# Mutating a minibinder against a cyclophilin-like domain

The target is a cyclophilin-like domain-containing protein from the Terrabacteria group.

Target sequence: MMEANSIKIQVGSHILTATLVENSSAAALKEALTENPITINMRDYDSMEKVGSLGINLPRNDEQITTEAGDIILFQGSAFVIYYAPNSWNFTRLGKIDNVTAAELKEILGDGNVTVTLSLAQE

Starting minibinder: RSFRLSQIAREALRRLSEAEQEIVRENAAEGYFIVRDTVEAAGESLEHEEYLEVFELVVEALQ

The two are predicted to dock like this:
């Protein structure tokens, strides 16, 4: 039921679960989170995405993709990106936030800067 | 059109300080906003994908 390949994203009082893809980038993120949670100060970019620094560099697995709301992206090895809208570029896919619509995600993340905390999912 | 974006990237690179260049190399999230701000300060207003292309050209130049 609770997925081994999942992380939590805490945003204020909200806790979101994201399912990670199977690649070395996502694996490295999970490994980093076994050490400690990662807090990211994120900025809104064009009302399309939130972007912030992981503070570490992860392996890149870039591919041409078109994002969807909830997609979690690694950009240039160190930028953690949450998308609300489609964008087509050469990105590394990390995963996708579970069970949210674009509208819900925008509500939870807000219009401006937001601080999120990544941690391992319990179980 | 890649020629124009390459020209814009060169101008952005020229405007970046040494400290900003180091940020662009080390911190893609902060570096991306620095490059975008620099491009806008130079008088350009680009589409979202064009800002991404310019940023990647700047990153490549700093490798």
């Amino acid at each position: 039921m609770m997925e081994a390949n999942s992380i939590k994203i805490q945003v204020g009082s909200h806790i979101l679960t994201a399912t990670l893809v199977e690649n070395s980038s996502a694996a490295a993120l999970k490994e980093a989170l076994t050490e400690n949670p990662i807090t990211i100060n994120m900025r809104d970019y064009d009302s399309m995405e939130k972007v912030g620094s992981l503070g570490i560099n992860l392996p890149r697995n870039d591919e041409q993709i078109t994002t969807e709301a909830g997609d979690i992206i690694l950009f240039q090895g160190s930028a953690f990106v949450i998308y609300y809208a489609p964008n087509s570029w050469n990105f590394t896919r990390l995963g996708k936030i579970d069970n949210v619509t674009a509208a819900e995600l925008k509500e939870i993340l807000g219009d401006g800067n937001v601080t999120v905390t990544l941690s391992l999912a319990q179980e | 059109r890649s020629f124009r974006l390459s020209q814009i990237a060169r101008e952005a690179l020229r405007r970046l300080s040494e400290a900003e260049q180091e940020i662009v190399r080390e911190n893609a999230a902060e570096g991306y906003f620095i490059v975008r701000d620099t491009v806008e300060a130079a008088g350009e207003s680009l589409e979202h994908e064009e800002y991404l292309e310019v940023f990647e050209l700047v990153v490549e130049a700093l490798q």

Every structure and binding effect described here is computed, and none has been measured.

## Round 1: E56N

How would E56N change the binder's engagement with the target?

Prediction: It weakens engagement relative to the starting design.

The mutation replaces a negative charge in the binder's fourth helix with a shorter, neutral amide. Neither version can be placed reliably on the target, so there are no contacts to explain the drop. The starting design remains the template, the best design so far, on which the next mutation is made.

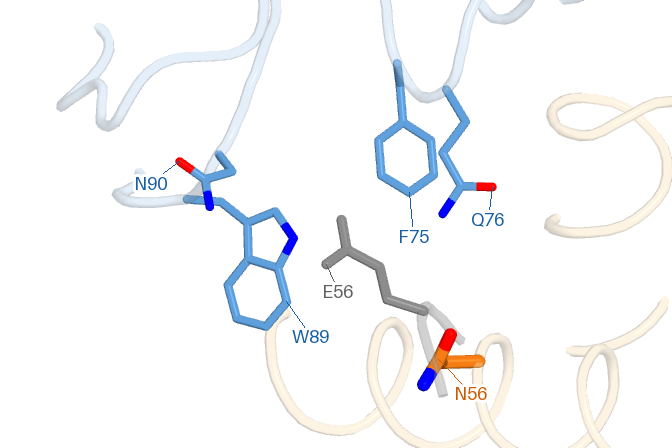
E56N, with the old side chain in gray, the new one in orange, and target residues Phe75, Gln76, Trp89 and Asn90 in blue. Here and below, any dashes link polar atoms that lie close in one sampled model; the description keeps to bonds found in a majority of the models.

## Round 2: H48Y

Is H48Y favorable or unfavorable for binding?

Prediction: Neither; it looks neutral.

The template's placement is uncertain, whereas this variant puts Tyr48, in helix 4, against the target's Tyr45, Met48 and Asn87, with hydrogen bonds to target Glu49 and Tyr83. These plausible contacts bring no clear predicted advantage, and His48 stays.

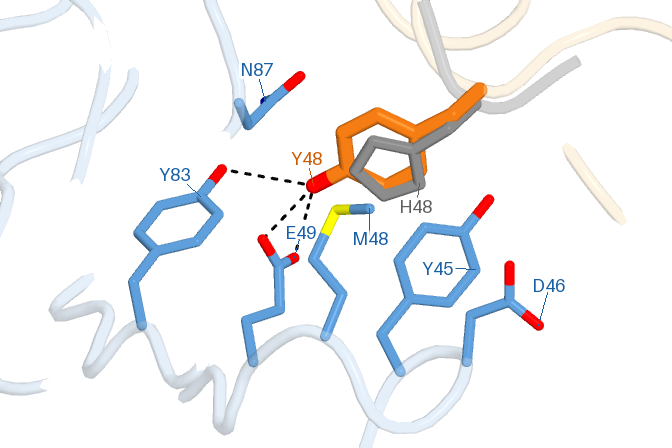
H48Y with target residues Tyr45, Asp46, Met48, Glu49, Tyr83 and Asn87.

## Round 3: N27H

Should we worry that N27H might wreck binding?

Prediction: No, it seems to leave binding alone.

An imidazole ring replaces a small amide in a binder loop. How the binder sits on the target is unclear with either residue, and the template is unchanged.

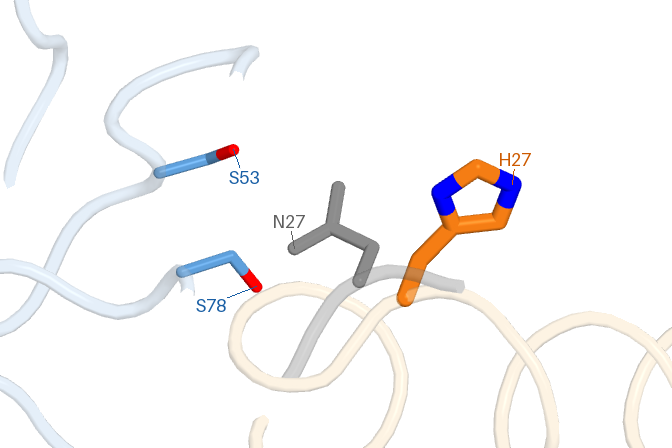
N27H with target residues Ser53 and Ser78.

## Round 4: E49N

What does E49N do to engagement with the target?

Prediction: It strengthens engagement greatly.

With glutamate at this helix 4 position, the binder has no dependable placement. With asparagine it has one: Asn49 hydrogen-bonds to the target's Asn87 and the backbone of Ser88, and rests against Trp89. An amide can both donate and accept hydrogen bonds, and it probably suits this spot better than a longer carboxylate that can only accept them. This variant becomes the template.

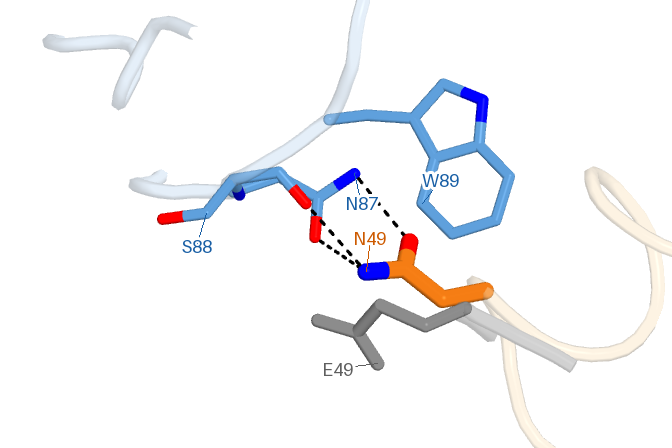
E49N with target residues Asn87, Ser88 and Trp89.

## Round 5: N27D and R36K

Are N27D and R36K together favorable or unfavorable?

Prediction: Favorable for binding.

In the binder's loop, Asp27 keeps the hydrogen bond that Asn27 makes to target Ser53. In helix 3, Lys36 lies against target Tyr45 as Arg36 does, but gives up the salt bridge to target Asp46. Elsewhere, binder Ala28 gains contact with target Phe75.

The added packing may help, though neither mutation can be credited separately. Both go into the template.

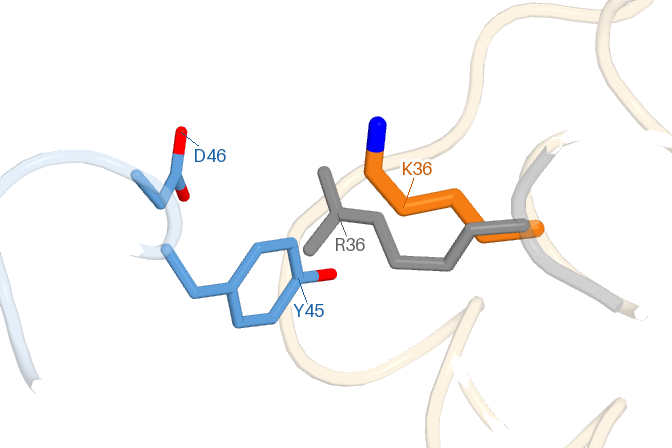
R36K with target residues Tyr45 and Asp46.

## Round 6: V59Y

Is there reason to fear that V59Y hurts binding?

Prediction: Yes, binding is expected to worsen.

Val59, in helix 4, only grazes the target's Gln76, and the much larger tyrosine does no more. The ring adds nothing to the interface, but the contacts do not show why it costs anything. The template keeps valine.

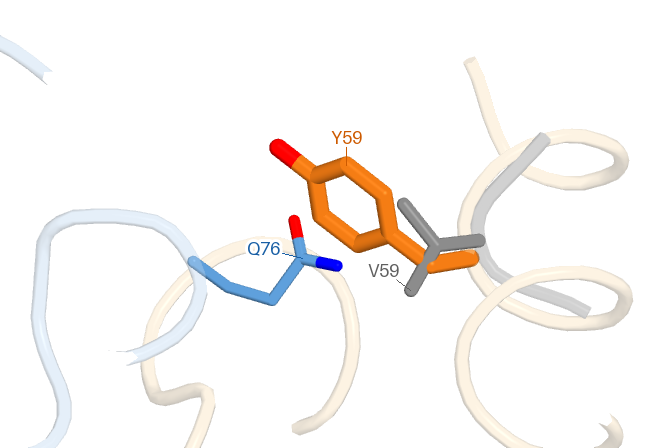
V59Y with target residue Gln76.

## Round 7: E26N

How would E26N affect the binder's hold on the target?

Prediction: It leaves the hold about the same.

Both side chains at this helix 2 position just brush the target's Asn57 and Ser78, which may be why removing the charge matters so little. Glu26 stays.

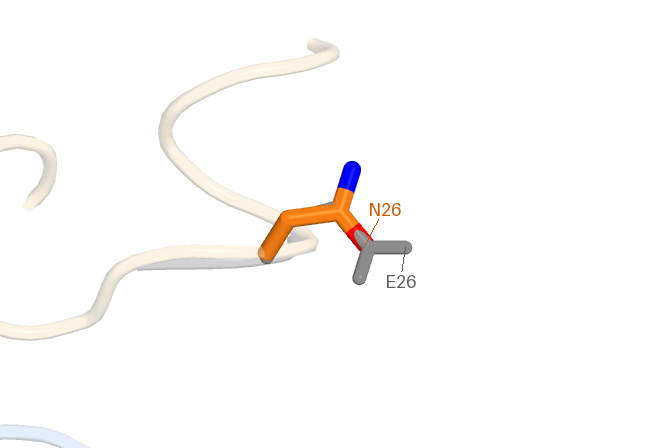
E26N, with no target residue close enough to be drawn.

## Round 8: Y32V and N49T

Does pairing Y32V with N49T favor or disfavor binding?

Prediction: It disfavors binding.

In helix 3, Val32 loses tyrosine's hydrogen bond to target Tyr45, while still touching that ring and also reaching Phe75. Thr49 stays against target Trp89 but lacks asparagine's hydrogen bonds to Asn87 and the Ser88 backbone.

Other contacts shift too. Binder Phe33 meets target Asp44, binder His48 touches and hydrogen-bonds to target Asn87, and the backbone of binder Ala28 loses its bond to target Ser78. The missing bonds at position 49 are a plausible cause, but the two mutations cannot be separated. Neither is kept.

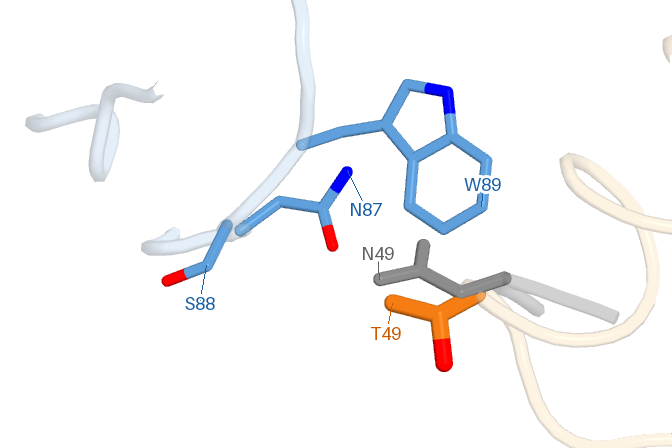
N49T with target residues Asn87, Ser88 and Trp89.

## Round 9: N49Q

Should we be concerned about binding with N49Q?

Prediction: Yes, modelled binding gets worse.

Glutamine reproduces asparagine's contacts with the target's Asn87, Ser88 backbone and Trp89. However, binder Leu52 loses touch with target Phe91. Fitting the same amide on a side chain one carbon longer may nudge helix 4 and loosen the packing nearby. Asn49 remains.

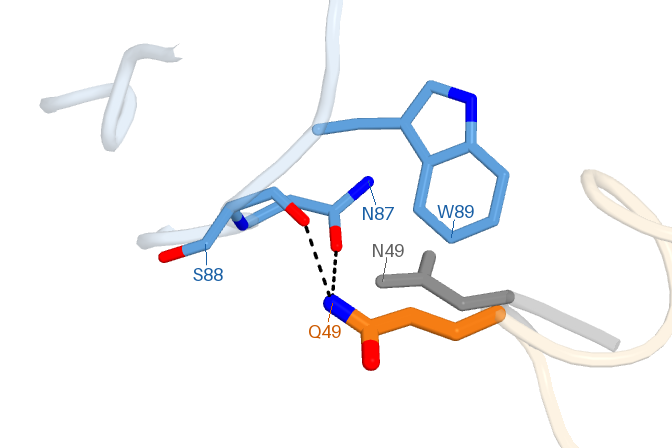
N49Q with target residues Asn87, Ser88 and Trp89.

## Round 10: H48E and L52V

How would H48E and L52V together change engagement?

Prediction: They weaken it severely.

In the template, His48 nestles against the target's Tyr45, Asp46 and Met48 and hydrogen-bonds to target Glu49. Binder Leu52 contacts the target's aromatic Phe75, Trp89 and Phe91. With both mutated, the binder can no longer be placed reliably.

Glutamate would bring negative charge to an acidic patch, and valine may be too short to reach the rings. Either or both could be responsible, and the pair is dropped.

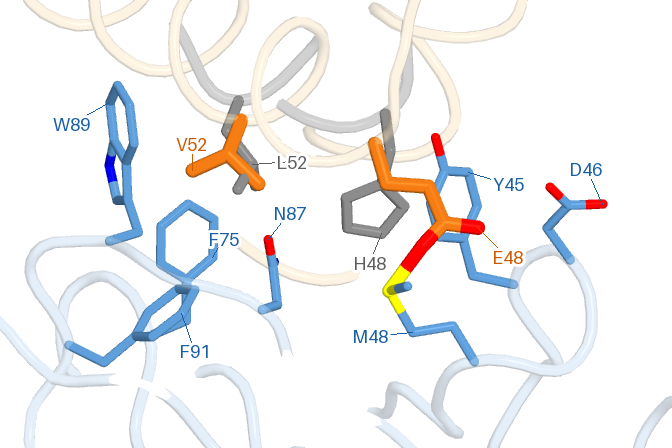
H48E and L52V with target residues Tyr45, Asp46, Met48, Phe75, Asn87, Trp89 and Phe91.

## Round 11: N49Y

Is N49Y favorable or unfavorable for binding?

Prediction: Unfavorable.

Tyrosine forfeits the hydrogen bonds to target Asn87 and Ser88 and only skims Trp89. Binder His48 also loses its bond to target Glu49, and binder Leu52 parts from target Phe91. The ring seems too bulky for a site that suits a small amide, so the template retains Asn49.

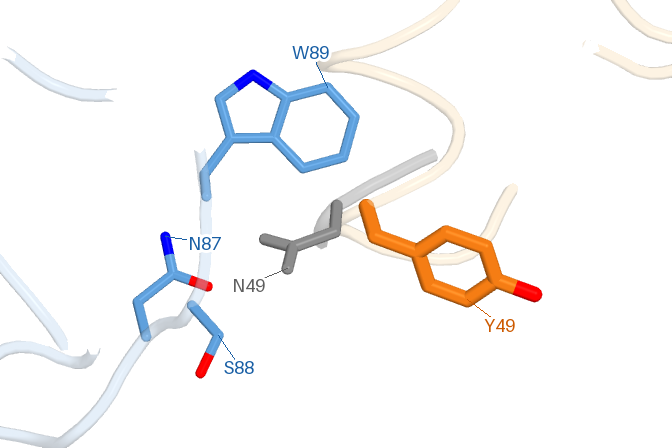
N49Y with target residues Asn87, Ser88 and Trp89.

## Round 12: Y32F

Should we worry that Y32F might wreck binding?

Prediction: No, it should enhance binding by a large margin.

Removing the hydroxyl ends a hydrogen bond to target Tyr45, while the ring stays against that residue. Tyr45 now gains a hydrogen bond with the backbone of binder His48 and contact with binder Tyr51, although binder Ala28 loses contact with target Phe75.

One reading is that removing the hydroxyl frees Tyr45 to settle against helix 4. A hydrogen bond can be worth giving up when its partner has a better alternative. Phe32 joins the template.

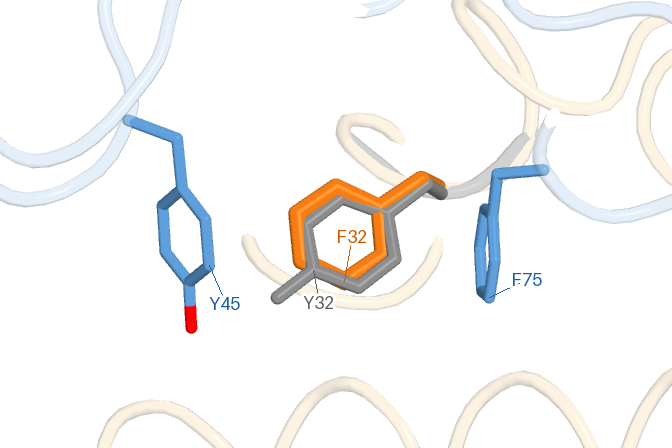
Y32F with target residues Tyr45 and Phe75.

## Round 13: E47D

What effect would E47D have on engagement?

Prediction: Engagement is essentially unchanged.

This binder loop residue becomes shorter but keeps its charge. Either acid makes only glancing contact with target Tyr45, so little seems to depend on its length. Glu47 stays.

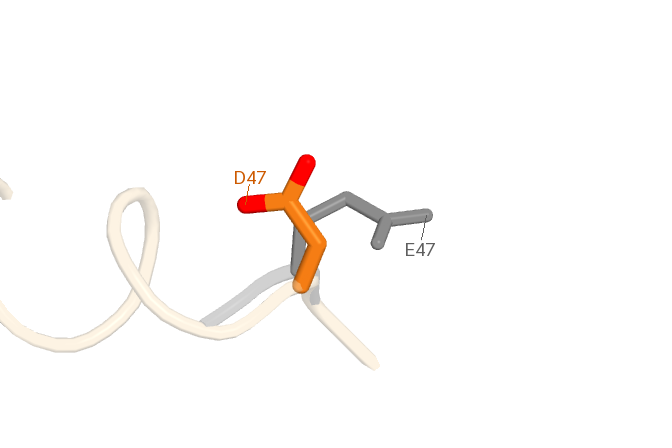
E47D, with no target residue near enough to be shown.

## Round 14: E26N

On the current template, is E26N favorable or unfavorable?

Prediction: Neither; it looks neutral again.

Here the backbone of binder Glu26 hydrogen-bonds to target Asn57, whereas Asn26 only brushes Asn57 and Ser78. That bond apparently contributes little, and the template stays as it is.

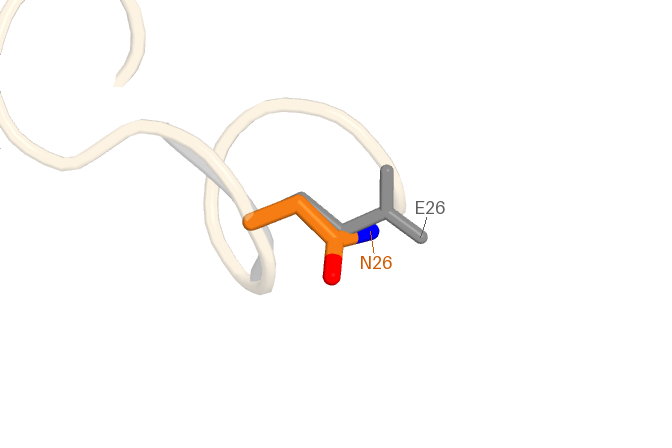
E26N, with no target residue within drawing range.

## Round 15: R10E

Is R10E a cause for concern?

Prediction: No, binding appears unaffected.

The mutation reverses a charge in helix 1, where neither side chain makes lasting contact with the target. That probably explains the tolerance. Arg10 is retained.

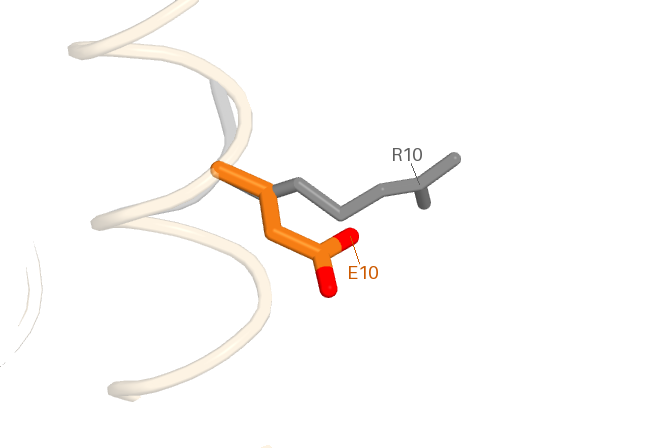
R10E, with no target residue close enough to appear.

## Round 16: H48E

How would H48E alone change the binder's engagement?

Prediction: It weakens engagement.

Binder His48 sits against the target's Tyr45, Asp46 and Met48, hydrogen-bonding to Asp46 and Glu49 and, through its backbone, to Tyr45. Glu48 still touches Tyr45 and finds a hydrogen bond to target Tyr83, but loses the rest and puts its negative charge close to target Glu49.

Binder Ala28 regains target Phe75, while binder Glu26, Tyr51 and Phe55 lose their respective contacts with target Asn57, Tyr45 and Gln76. Charge repulsion probably unsettles the wider interface. The larger drop in round 10 hints that L52V also does harm, though the templates differ. His48 stays.

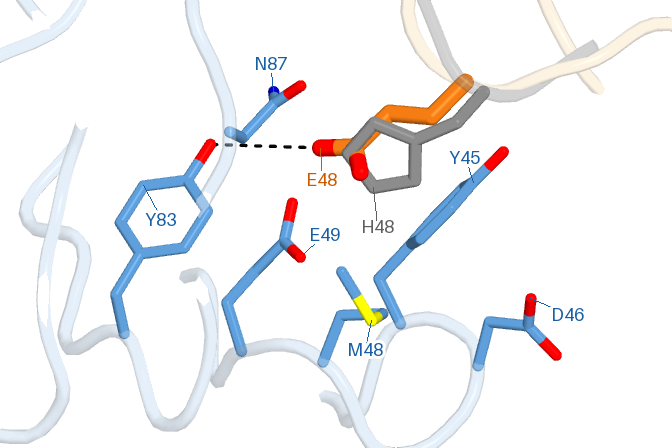
H48E with target residues Tyr45, Asp46, Met48, Glu49, Tyr83 and Asn87.

## The resulting design: N27D, Y32F, R36K and E49N

The best design in the series is the template from round 12. It has a confidently modelled interface and is predicted to bind far better than the start.

Final sequence: RSFRLSQIAREALRRLSEAEQEIVREDAAEGFFIVKDTVEAAGESLEHNEYLEVFELVVEALQ

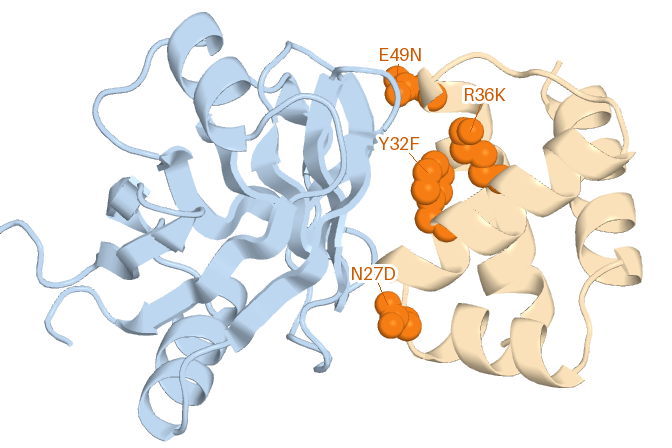
The whole complex, with the target in pale blue, the binder in pale orange, and the side chains changed by N27D, Y32F, R36K and E49N as orange spheres.

## What this target wants from a binder

The predictions favor a binder whose third and fourth helices cover two aromatic areas of the target. One is Tyr45, surrounded by binder Phe32, Phe33, Lys36, His48 and Tyr51. At position 32, phenylalanine is strongly preferred to tyrosine. At position 48, beside the target's acidic Asp46 and Glu49, a ring that can donate a hydrogen bond appears to fit: histidine works, and tyrosine looks comparable in the starting design.

The other area is the target's Phe75, Trp89 and Phe91. Binder Leu52 spans it, with Glu53, Phe55 and Glu56 alongside, so a hydrophobic side chain with leucine's reach looks advisable. Next to it, binder position 49 favors asparagine, whose short amide bonds to target Asn87 and the Ser88 backbone. Asp27 and Lys36 are favored as a pair, while binder positions 10, 26 and 47 tolerate the mutations tried.

The predictions argue against glutamate at binder position 48, against glutamate, glutamine or tyrosine at 49, and against tyrosine at 59. Asparagine at 56 is disfavored too, though only tested on the starting design. Valine at 32 or 52 and threonine at 49 also call for caution, but each is tested only alongside another mutation.